The target is a bacterial BrnT family toxin: MKLDGFEWDDGNWPKCAKHSVSKAEIEFVLMHTPMVMPDRSPVTQEARFNAVGVTEQGRHLFVVFTLRPRGEGMRLRPISARYMHEKEIKRYEQ

The starting antibody Fv, numbered sequentially along each chain, is: VH: QVQLVQSGAEVKKPGASVKVSCKAFGYTFTVGIAHWVRQAPGQGLEWVGWINFAIGLANYAQKFQGRVTMTRDTSISTAYMELSRLRSDDTAVYYCARSRPGTQTFVIWGQGTMVTVSS VL: DIQMTQSPSSVSASVGDRVTIACRASESIKKRLNWYQQRPGKAPQLLIYAASNLQSGVPSRFSGSGSGTDFTLTINSLQPEDFATYYCQQSLKTPTTFGGGTKLEIK

Predicted structure:
């Protein structure tokens, strides 16, 4: 399964970003070796995944996203994104 | 405690394919990323790509696009890398590695698998 | 892609010596640089991450410094087990890339 880009529309942007997280930061994190795990509590029919990664500027992001098939590839659809606090970062880096 | 154990050495002819396995012990791969890095004899290290275990999503270095396929089998905690249309310059030791979460910092390495491509 | 250049390509030194290895990135990588040690016939092993942090279990005679484009690995008071090849790696952008290596040989 090949990553083929991102899906953005009025349903997820700008609403998915918190505290001035940019679209570019979300895309960078998802393209650059994010730690990915399934969401523990699926509340919809559509599966959700959590990603933890580091922006180009060195800040840690927590991103929730879904998968959208497009042709032979897969697009990522971000649902929410936020910067992580120091306690949370240490938990993932321990 | 955590170990990555790779399949044995392979000798292939140009044009063939090779599939290398990497099994995790002392840890169940249910999330995380397996990376593949190669090293030609007497040369440096070259990143090939990664696969995410949770969703099977892979990302490849541009140089290998169209020739490499990474897969995994979560039931046996094993990652695979298949390289097709082999050339003599694909001769290398192929390593699997596990990174620190959210980074490309390789903390745990497999022992390496020598792949020799010769006519 | 970000190119990583190491110097020197090889160095001869004696037990007890201090050795310095340089690594240069083609563009700023902030502090996103790792150092690995590779003994002959073995896989690489992580020494230093994020430019200056020692990996667990690595002796304190190893240290790293630098930011931006210029980075240094220093080994104080060389021991017999330190004769190996050393690689730097930028971990900022995909594809992650490595320096060409520095082979440290006994004099």
């Amino acid at each position: 399964m090949k990553l083929d880009g991102f899906e953005w529309d009025d349903g997820n942007w700008p609403k998915c970003a918190k505290h001035s997280v940019s679209k570019a930061e979300i895309e960078f994190v998802l393209m650059h070796t994010p730690m990915v795990m399934p969401d523990r509590s699926p509340v919809t029919q559509e599966a959700r995944f959590n990603a933890v990664g580091v922006t180009e500027q060195g800040r840690h992001l927590f991103v929730v996203f879904t998968l959208r098939p497009r042709g032979e590839g897969m697009r990522l659809r971000p649902i929410s994104a936020r910067y992580m606090h120091e306690k949370e970062i240490k938990r993932y880096e321990q | 405690q955590v170990q990555l154990v790779q399949s044995g050495a392979e000798v292939k002819k140009p044009g063939a394919s090779v599939k290398v396995s990497c099994k995790a012990f002392g840890y169940t791969f249910t999330v995380g990323i397996a990376h593949w890095v190669r090293q030609a004899p007497g040369q440096g290290l070259e990143w090939v790509g990664w696969i995410n275990f949770a969703i099977g999503l892979a990302n490849y270095a541009q140089k290998f696009q169209g020739r490499v396929t990474m897969t995994r089998d979560t039931s046996i905690s094993t990652a695979y890398m298949e390289l097709s249309r082999l050339r003599s310059d694909d001769t290398a030791v192929y390593y699997c590695a596990r990174s620190r979460p959210g980074t490309q910092t390789f903390v745990i390495w497999g022992q390496g698998t020598m792949v020799t491509v010769s006519s | 892609d970000i190119q990583m250049t190491q110097s020197p390509s090889s160095v001869s030194a004696s037990v007890g010596d201090r050795v310095t290895i340089a690594c240069r990135a083609s563009e700023s990588i902030k502090k996103r640089l790792n150092w690995y040690q590779q003994r002959p016939g073995k896989a690489p092993q992580l020494l230093i991450y994020a430019a200056s942090n020692l990996q667990s279990g690595v002796p304190s005679r190893f240290s790293g410094s630098g930011s931006g484009t210029d980075f240094t690995l220093t080994i104080n008071s060389l021991q017999p087990e330190d004769f190996a090849t050393y690689y730097c790696q930028q971990s900022l952008k995909t594809p992650t890339t490595f320096g060409g290596g520095t082979k440290l040989e006994i004099k």

The structures and binding changes described here all come from a computational model, and none is measured.

The first candidate carries heavy-chain G102->I in CDR-H3, where the glycine only grazes target T33, M35, V52 and V54. The swap is predicted to make the antibody bind better, and this design becomes the incumbent. The isoleucine lies against target V52, G53, V54 and E93. Covering this largely nonpolar patch probably outweighs what is lost elsewhere: the contact of heavy-chain H35 with target T33, and the hydrogen bond from light-chain R32 to the target T55 backbone.

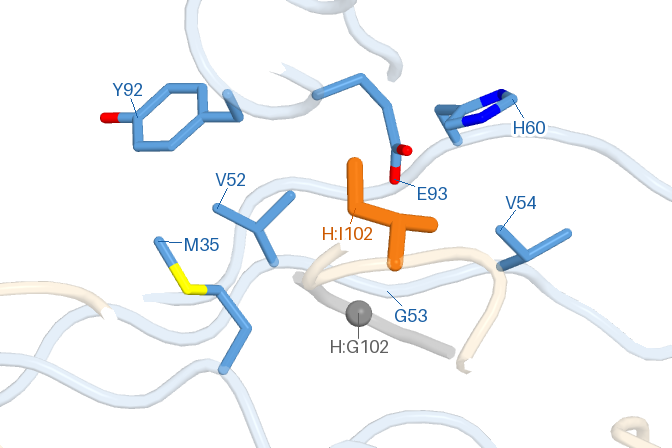
Heavy-chain G102->I beside target V52, G53, V54 and E93, with the old residue gray, the new one orange and the target's residues blue. These views use one predicted model apiece and draw its polar contacts as dashes; the text goes by what most predictions agree on, which may be fewer bonds.

Next come heavy-chain I55->L and R100->Q. In CDR-H2, I55 rests on target V36 and F49, while R100 in CDR-H3 just brushes target E93. According to the prediction, this variant binds about as well as the incumbent, which stays. The leucine keeps the same partners and reaches target F65, and the glutamine makes no steady contact. This hydrophobic patch seems to accept either aliphatic shape.

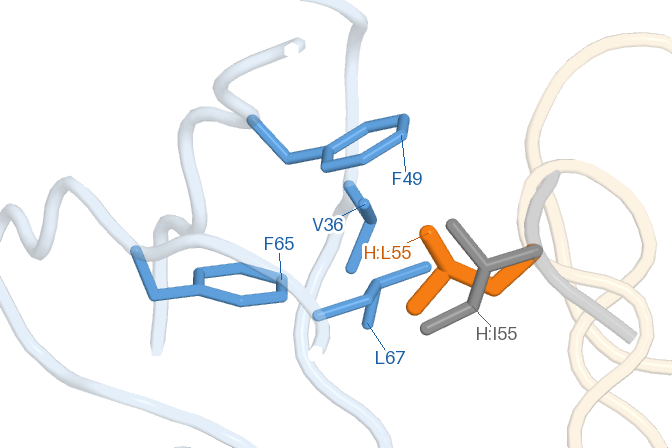
Heavy-chain I55->L near target V36, F49 and F65, with the old binder overlaid on the new pose.

Heavy-chain P101->H is paired with light-chain K30->H. The proline sits against target M35, and the CDR-L1 lysine hardly reaches target E56. Relative to the incumbent, the result is modelled as an equivalent binder, and neither swap is kept. Light-chain H30 hydrogen-bonds to the target E56 backbone, but heavy-chain H101 has no steady partner, so a gain and a loss may cancel.

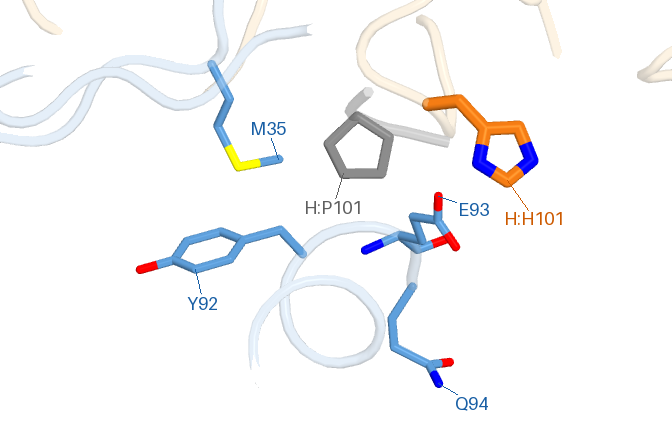
Heavy-chain P101->H with target M35, Y92 and E93.

Another candidate combines heavy-chain W50->Y and Q104->H. The tryptophan leans on target T33, while the glutamine has no steady contact in the incumbent. The variant is computed to preserve affinity and is set aside. Both new rings meet target T33, and the histidine hydrogen-bonds to its backbone. Light-chain T94 also bonds to that threonine, and heavy-chain V31 reaches target M37, while heavy-chain I102 leaves target G53. The added hydrogen bonds may only repay the cost of displacing water.

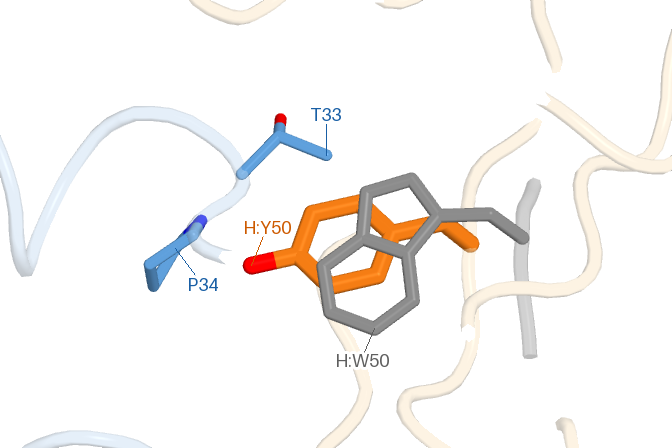
Heavy-chain W50->Y beside target T33 and P34.

Heavy-chain A54->S adds a hydroxyl to a CDR-H2 residue at the fringe of target V36. Following this swap, the antibody is expected to bind about as strongly as before, so alanine stays. The serine hydrogen-bonds to the target V36 backbone, but heavy-chain L57 loses touch with target M1, which may offset it.

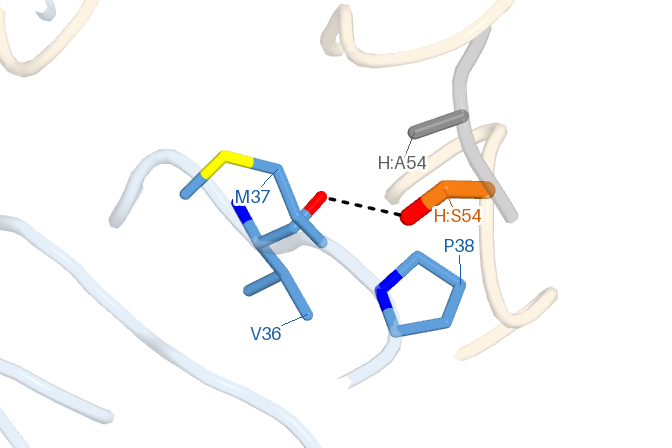
Heavy-chain A54->S near target V36, M37 and P38.

Heavy-chain N52->L comes with light-chain T94->V. The CDR-H2 asparagine hydrogen-bonds to the target P34 backbone and touches target V36; the CDR-L3 threonine rests on target H32 and bonds to it through its own backbone. Together the swaps improve predicted binding, and both enter the incumbent. The leucine gives up the hydrogen bond and lies across target P34 and V36, while the valine keeps the threonine's contacts. Nonpolar side chains are plausibly cheaper to bury here, though neither swap is tested alone.

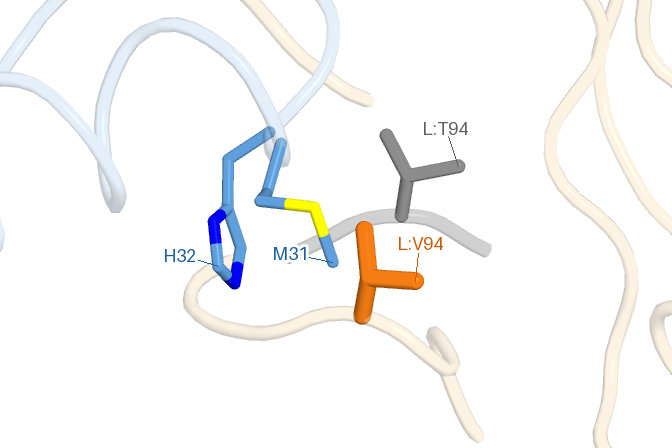
Light-chain T94->V beside target M31 and H32.

The next candidate has heavy-chain P101->F and light-chain L92->R. The proline now only skims target M35 and Y92, and the CDR-L3 leucine lies along target E56. The prediction has this variant binding worse than the incumbent, and it is dropped. Yet the phenylalanine settles on target M35, the arginine stays against target E56 and bonds to its backbone, and heavy-chain I55 reaches target L67. These contacts do not explain the decline.

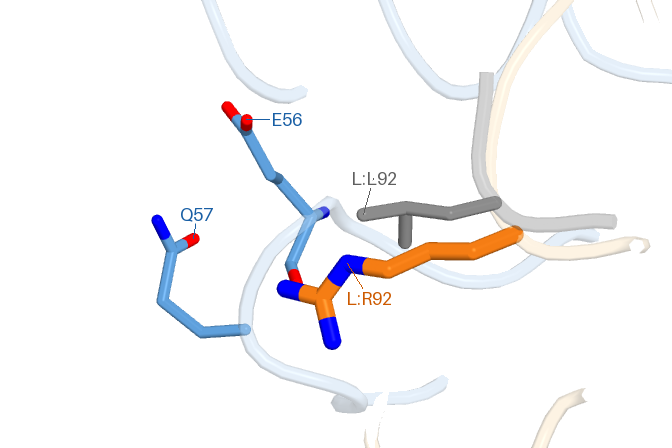
Light-chain L92->R with target E56 and Q57.

Light-chain K93->N replaces a CDR-L3 lysine that lies against target F28 and E56 and forms a salt bridge with the latter. Compared with the incumbent, this makes a poorer predicted binder, so lysine remains. The asparagine has only glancing contact with target F28, H32 and E56, and probably lacks both the reach and the charge that suit this site.

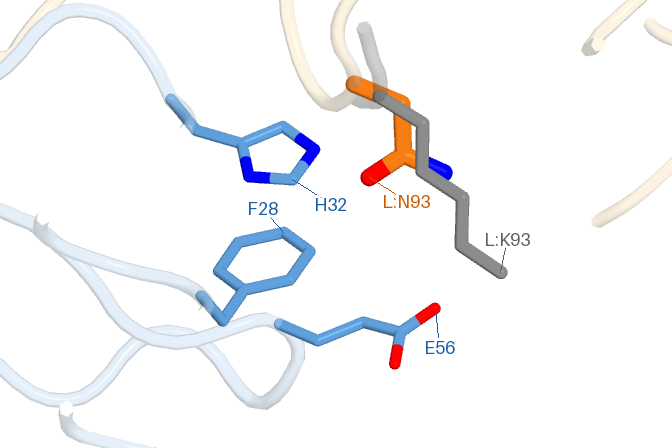
Light-chain K93->N among target F28, H32 and E56.

Heavy-chain A58->Q alters a CDR-H2 residue whose backbone hydrogen-bonds to the backbone of target M1 and L3. The variant is computed to lower affinity and is not kept. The backbone pairing disappears, leaving the glutamine loosely beside the target's N-terminus, and heavy-chain Y60 loses target K2. The longer side chain may keep the two backbones from lining up.

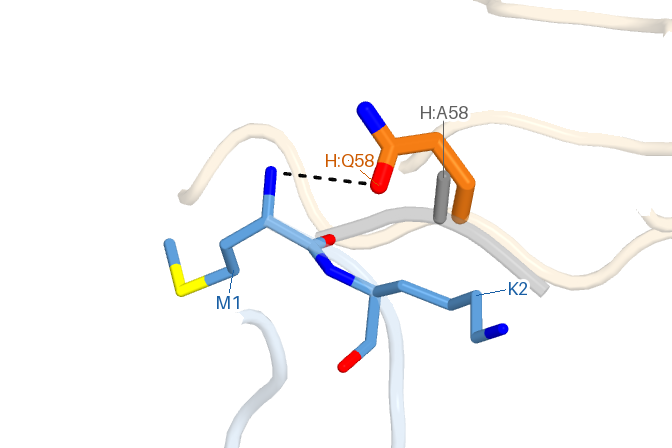
Heavy-chain A58->Q beside target M1 and K2.

In the same loop, heavy-chain G56->V replaces a glycine that pairs backbone to backbone with target M1. After this swap the antibody is expected to bind more weakly, and glycine stays. The valine keeps the hydrogen bond and heavy-chain A54 gains target V36, but heavy-chain L57 slips off target M1. A branched residue may strain a turn that glycine adopts easily.

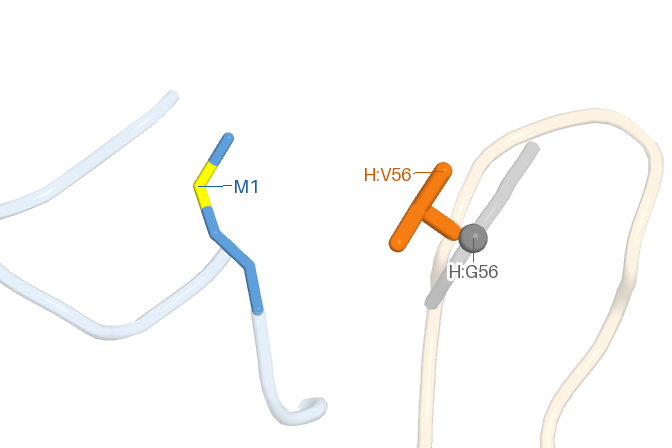
Heavy-chain G56->V next to target M1.

Heavy-chain A58->M returns to the alanine paired with target M1 and L3. The swap makes the modelled binding worse, and the incumbent stands. Methionine touches target M1 and keeps that backbone bond, but loses the one to target L3. Heavy-chain L57 and Y60 also leave target M74 and K2, although heavy-chain V31 and A54 gain target M37 and V36. As with glutamine, bulk here appears to disturb the pairing.

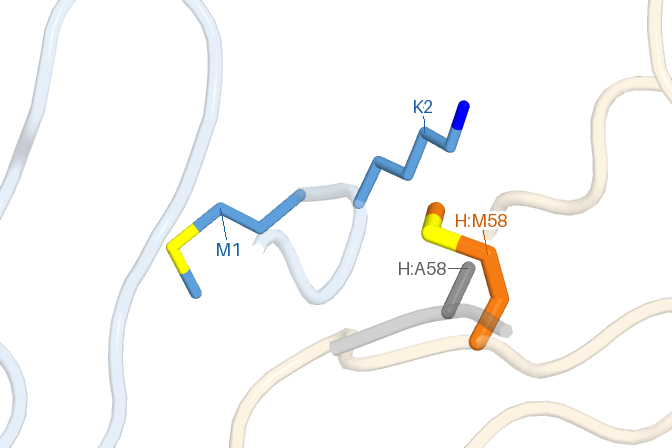
Heavy-chain A58->M with target M1 and K2.

Light-chain L92->P replaces the leucine lying along target E56. According to the prediction, this candidate binds worse than the incumbent, so leucine is retained. The proline's backbone hydrogen-bonds to target T33, but the contact with target E56 is gone. Heavy-chain I102 trades target G53 and V54 for E93, while heavy-chain V31 and I55 pick up target M37 and L67. Proline may reshape CDR-L3 enough to shift the whole Fv on the target.

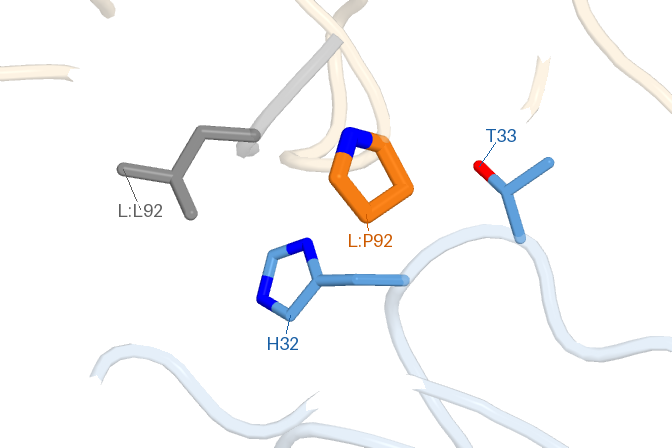
Light-chain L92->P near target H32 and T33, with the old binder overlaid on the new pose.

Heavy-chain L57->N and I102->V are tried together. The leucine nestles among target M1, L3, M74 and L76, and the isoleucine covers target V52, G53 and V54. Relative to the incumbent, this is a far poorer predicted binder, and it is discarded. The asparagine retains only target L3, and the valine no longer reaches target V54. Heavy-chain A58 loses its backbone pairing, and heavy-chain I55 loses target V36. Thinning the hydrophobic contact at both sites is the likely cause, though their shares cannot be separated.

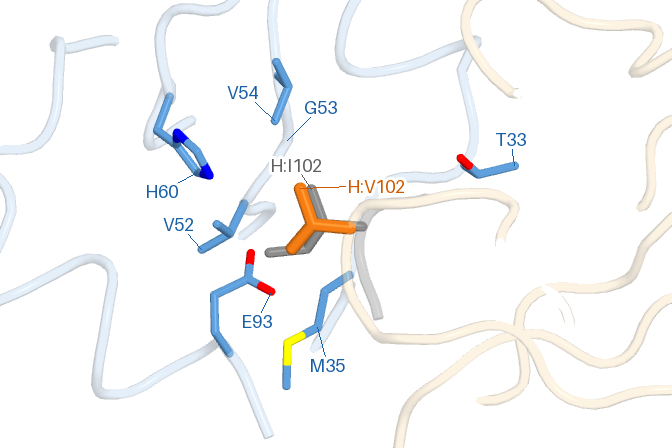
Heavy-chain I102->V beside target V52, G53 and V54.

Heavy-chain I33->T, in CDR-H1, accompanies the heavy-chain reversion L52->N. The isoleucine touches target T33, and the leucine spans target P34 and V36. The variant is predicted to leave affinity about unchanged and is not adopted. The new threonine still meets target T33, and the asparagine keeps target V36. Heavy-chain H35 regains target T33, and heavy-chain I55 takes over target M1 from heavy-chain L57. Leucine at heavy-chain 52 thus seems dispensable, at least in this combination.

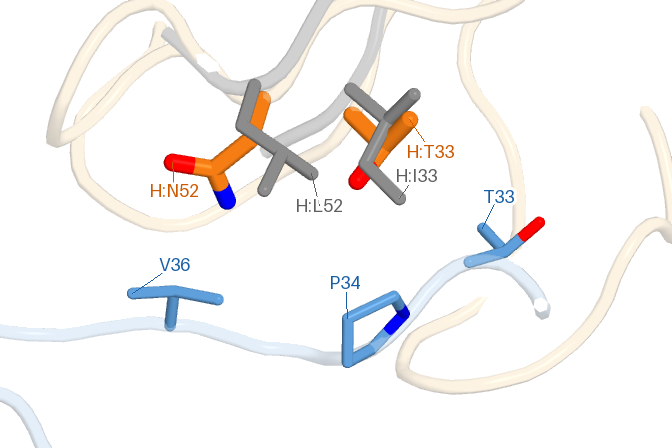
Heavy-chain L52->N and I33->T with target T33, P34 and V36.

Heavy-chain V31->N and R100->K change a CDR-H1 valine that brushes target V36 and an arginine with no steady partner. Following these swaps, computed binding is about as strong as before, and the incumbent is unchanged. The asparagine only skirts target M35, V36 and M37, and the lysine stays unengaged, although heavy-chain I102 gains a backbone bond to target T33. Both swapped positions are probably too peripheral to matter much.

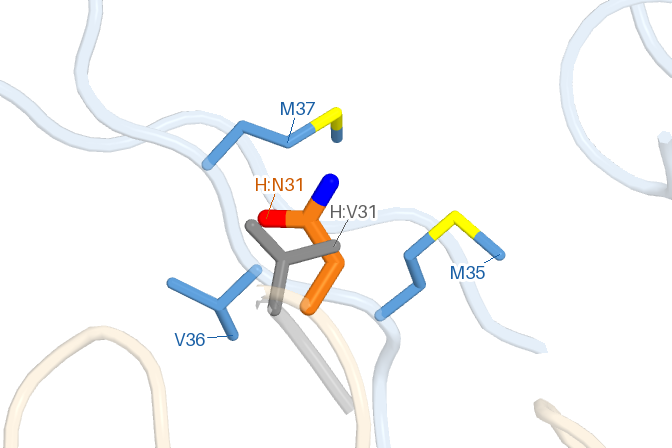
Heavy-chain V31->N near target M35, V36 and M37.

Light-chain L92->I and K93->N alter neighbours that both touch target E56, with the lysine also supplying the salt bridge and meeting target F28. The pair is predicted to make the antibody bind far worse and is rejected. The isoleucine only grazes target F28, the asparagine hydrogen-bonds to target H32, and heavy-chain Q65 bonds to target K2. Neither swapped residue now holds target E56, which may be why the drop exceeds that of light-chain K93->N alone.

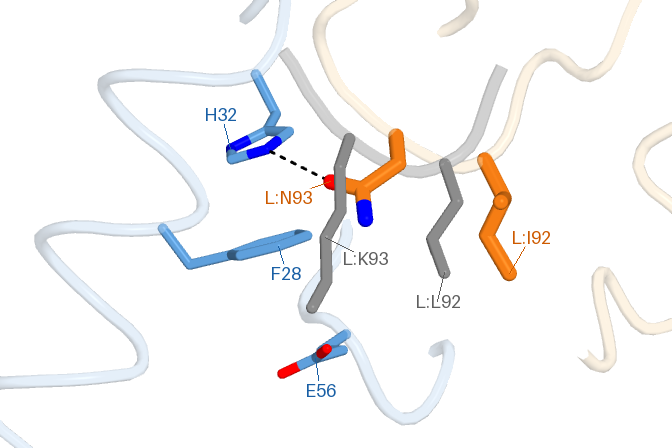
Light-chain K93->N and L92->I with target F28, H32 and E56.

Back in CDR-H3, a candidate carries heavy-chain S99->Q and P101->Y. The serine has no steady contact, and the proline only skims target M35 and Y92. In the prediction, this variant binds better than the incumbent and replaces it. The glutamine lies against target T33 and hydrogen-bonds to its backbone, while the tyrosine spreads over target M35, Y92 and E93. Heavy-chain V31 and A54 also settle onto target M37 and V36. The larger side chains probably fill unused space, but the credit belongs to the pair.

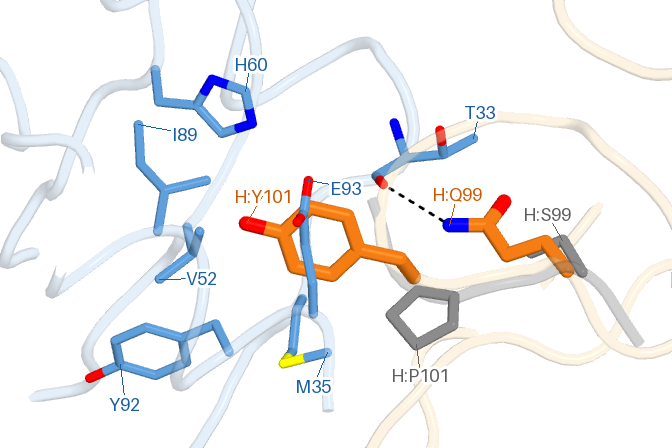
Heavy-chain P101->Y and S99->Q among target T33, M35, Y92 and E93.

Light-chain K93->Q revisits the lysine that touches target F28 and forms the salt bridge with target E56. Against the new incumbent, it gives a poorer modelled binder, so lysine stays. The glutamine hydrogen-bonds to target E56 but loses the charge pairing and the contact with target F28. Taken with the asparagine result, this suggests that a neutral amide cannot stand in for lysine here.

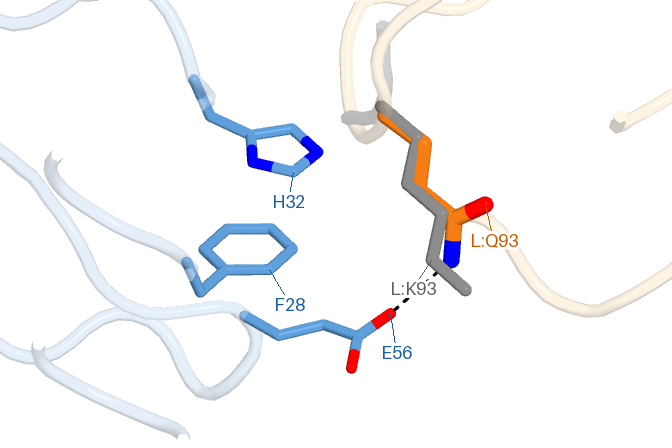
Light-chain K93->Q beside target F28, H32 and E56.

The best design overall carries heavy-chain N52->L, S99->Q, P101->Y and G102->I with light-chain T94->V. It is predicted to bind far better than the starting antibody, and its interface is modelled with confidence.

Its sequence is: VH: QVQLVQSGAEVKKPGASVKVSCKAFGYTFTVGIAHWVRQAPGQGLEWVGWILFAIGLANYAQKFQGRVTMTRDTSISTAYMELSRLRSDDTAVYYCARQRYITQTFVIWGQGTMVTVSS VL: DIQMTQSPSSVSASVGDRVTIACRASESIKKRLNWYQQRPGKAPQLLIYAASNLQSGVPSRFSGSGSGTDFTLTINSLQPEDFATYYCQQSLKVPTTFGGGTKLEIK

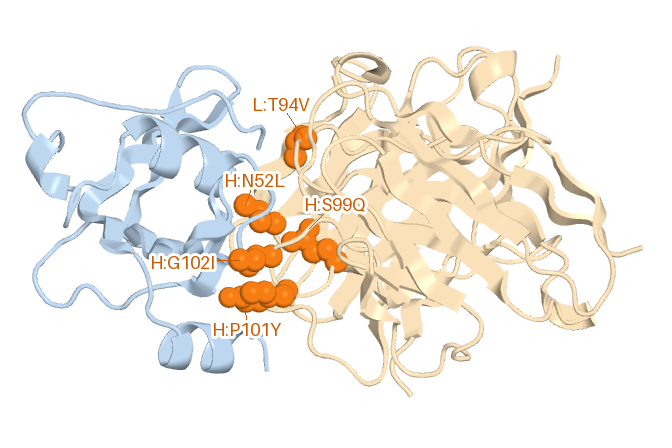
The whole final complex, with the target pale blue, the binder pale orange and the side chains that differ from the start as orange spheres.

Against this target, the predictions favor broad nonpolar contact from the heavy chain. In CDR-H3, that means isoleucine at 102 over target V52, G53 and V54, together with the combination of glutamine at 99, bonding to the target T33 backbone, and tyrosine at 101, spanning target M35, Y92 and E93. In CDR-H2, they favor isoleucine or leucine at 55 against target V36 and F49, and leucine at 57 among target M1, L3, M74 and L76. Glycine at heavy-chain 56 and alanine at 58 appear to let that loop pair closely with the target's N-terminal backbone.

On the light chain, the predictions favor lysine at 93, long enough to meet target F28 and charged to pair with target E56, with leucine beside it at 92. Valine at light-chain 94, against target H32, is favored in combination with leucine at heavy-chain 52, against target V36.

They argue against bulk at heavy-chain 56 or 58, shrinking heavy-chain 102 while making 57 polar, proline at light-chain 92, and neutral amides at light-chain 93. The swaps tried at heavy-chain 31, 33, 50, 54, 100 and 104 appear tolerated but bring no predicted gain, and an extra hydrogen bond is not by itself a sign of better predicted binding.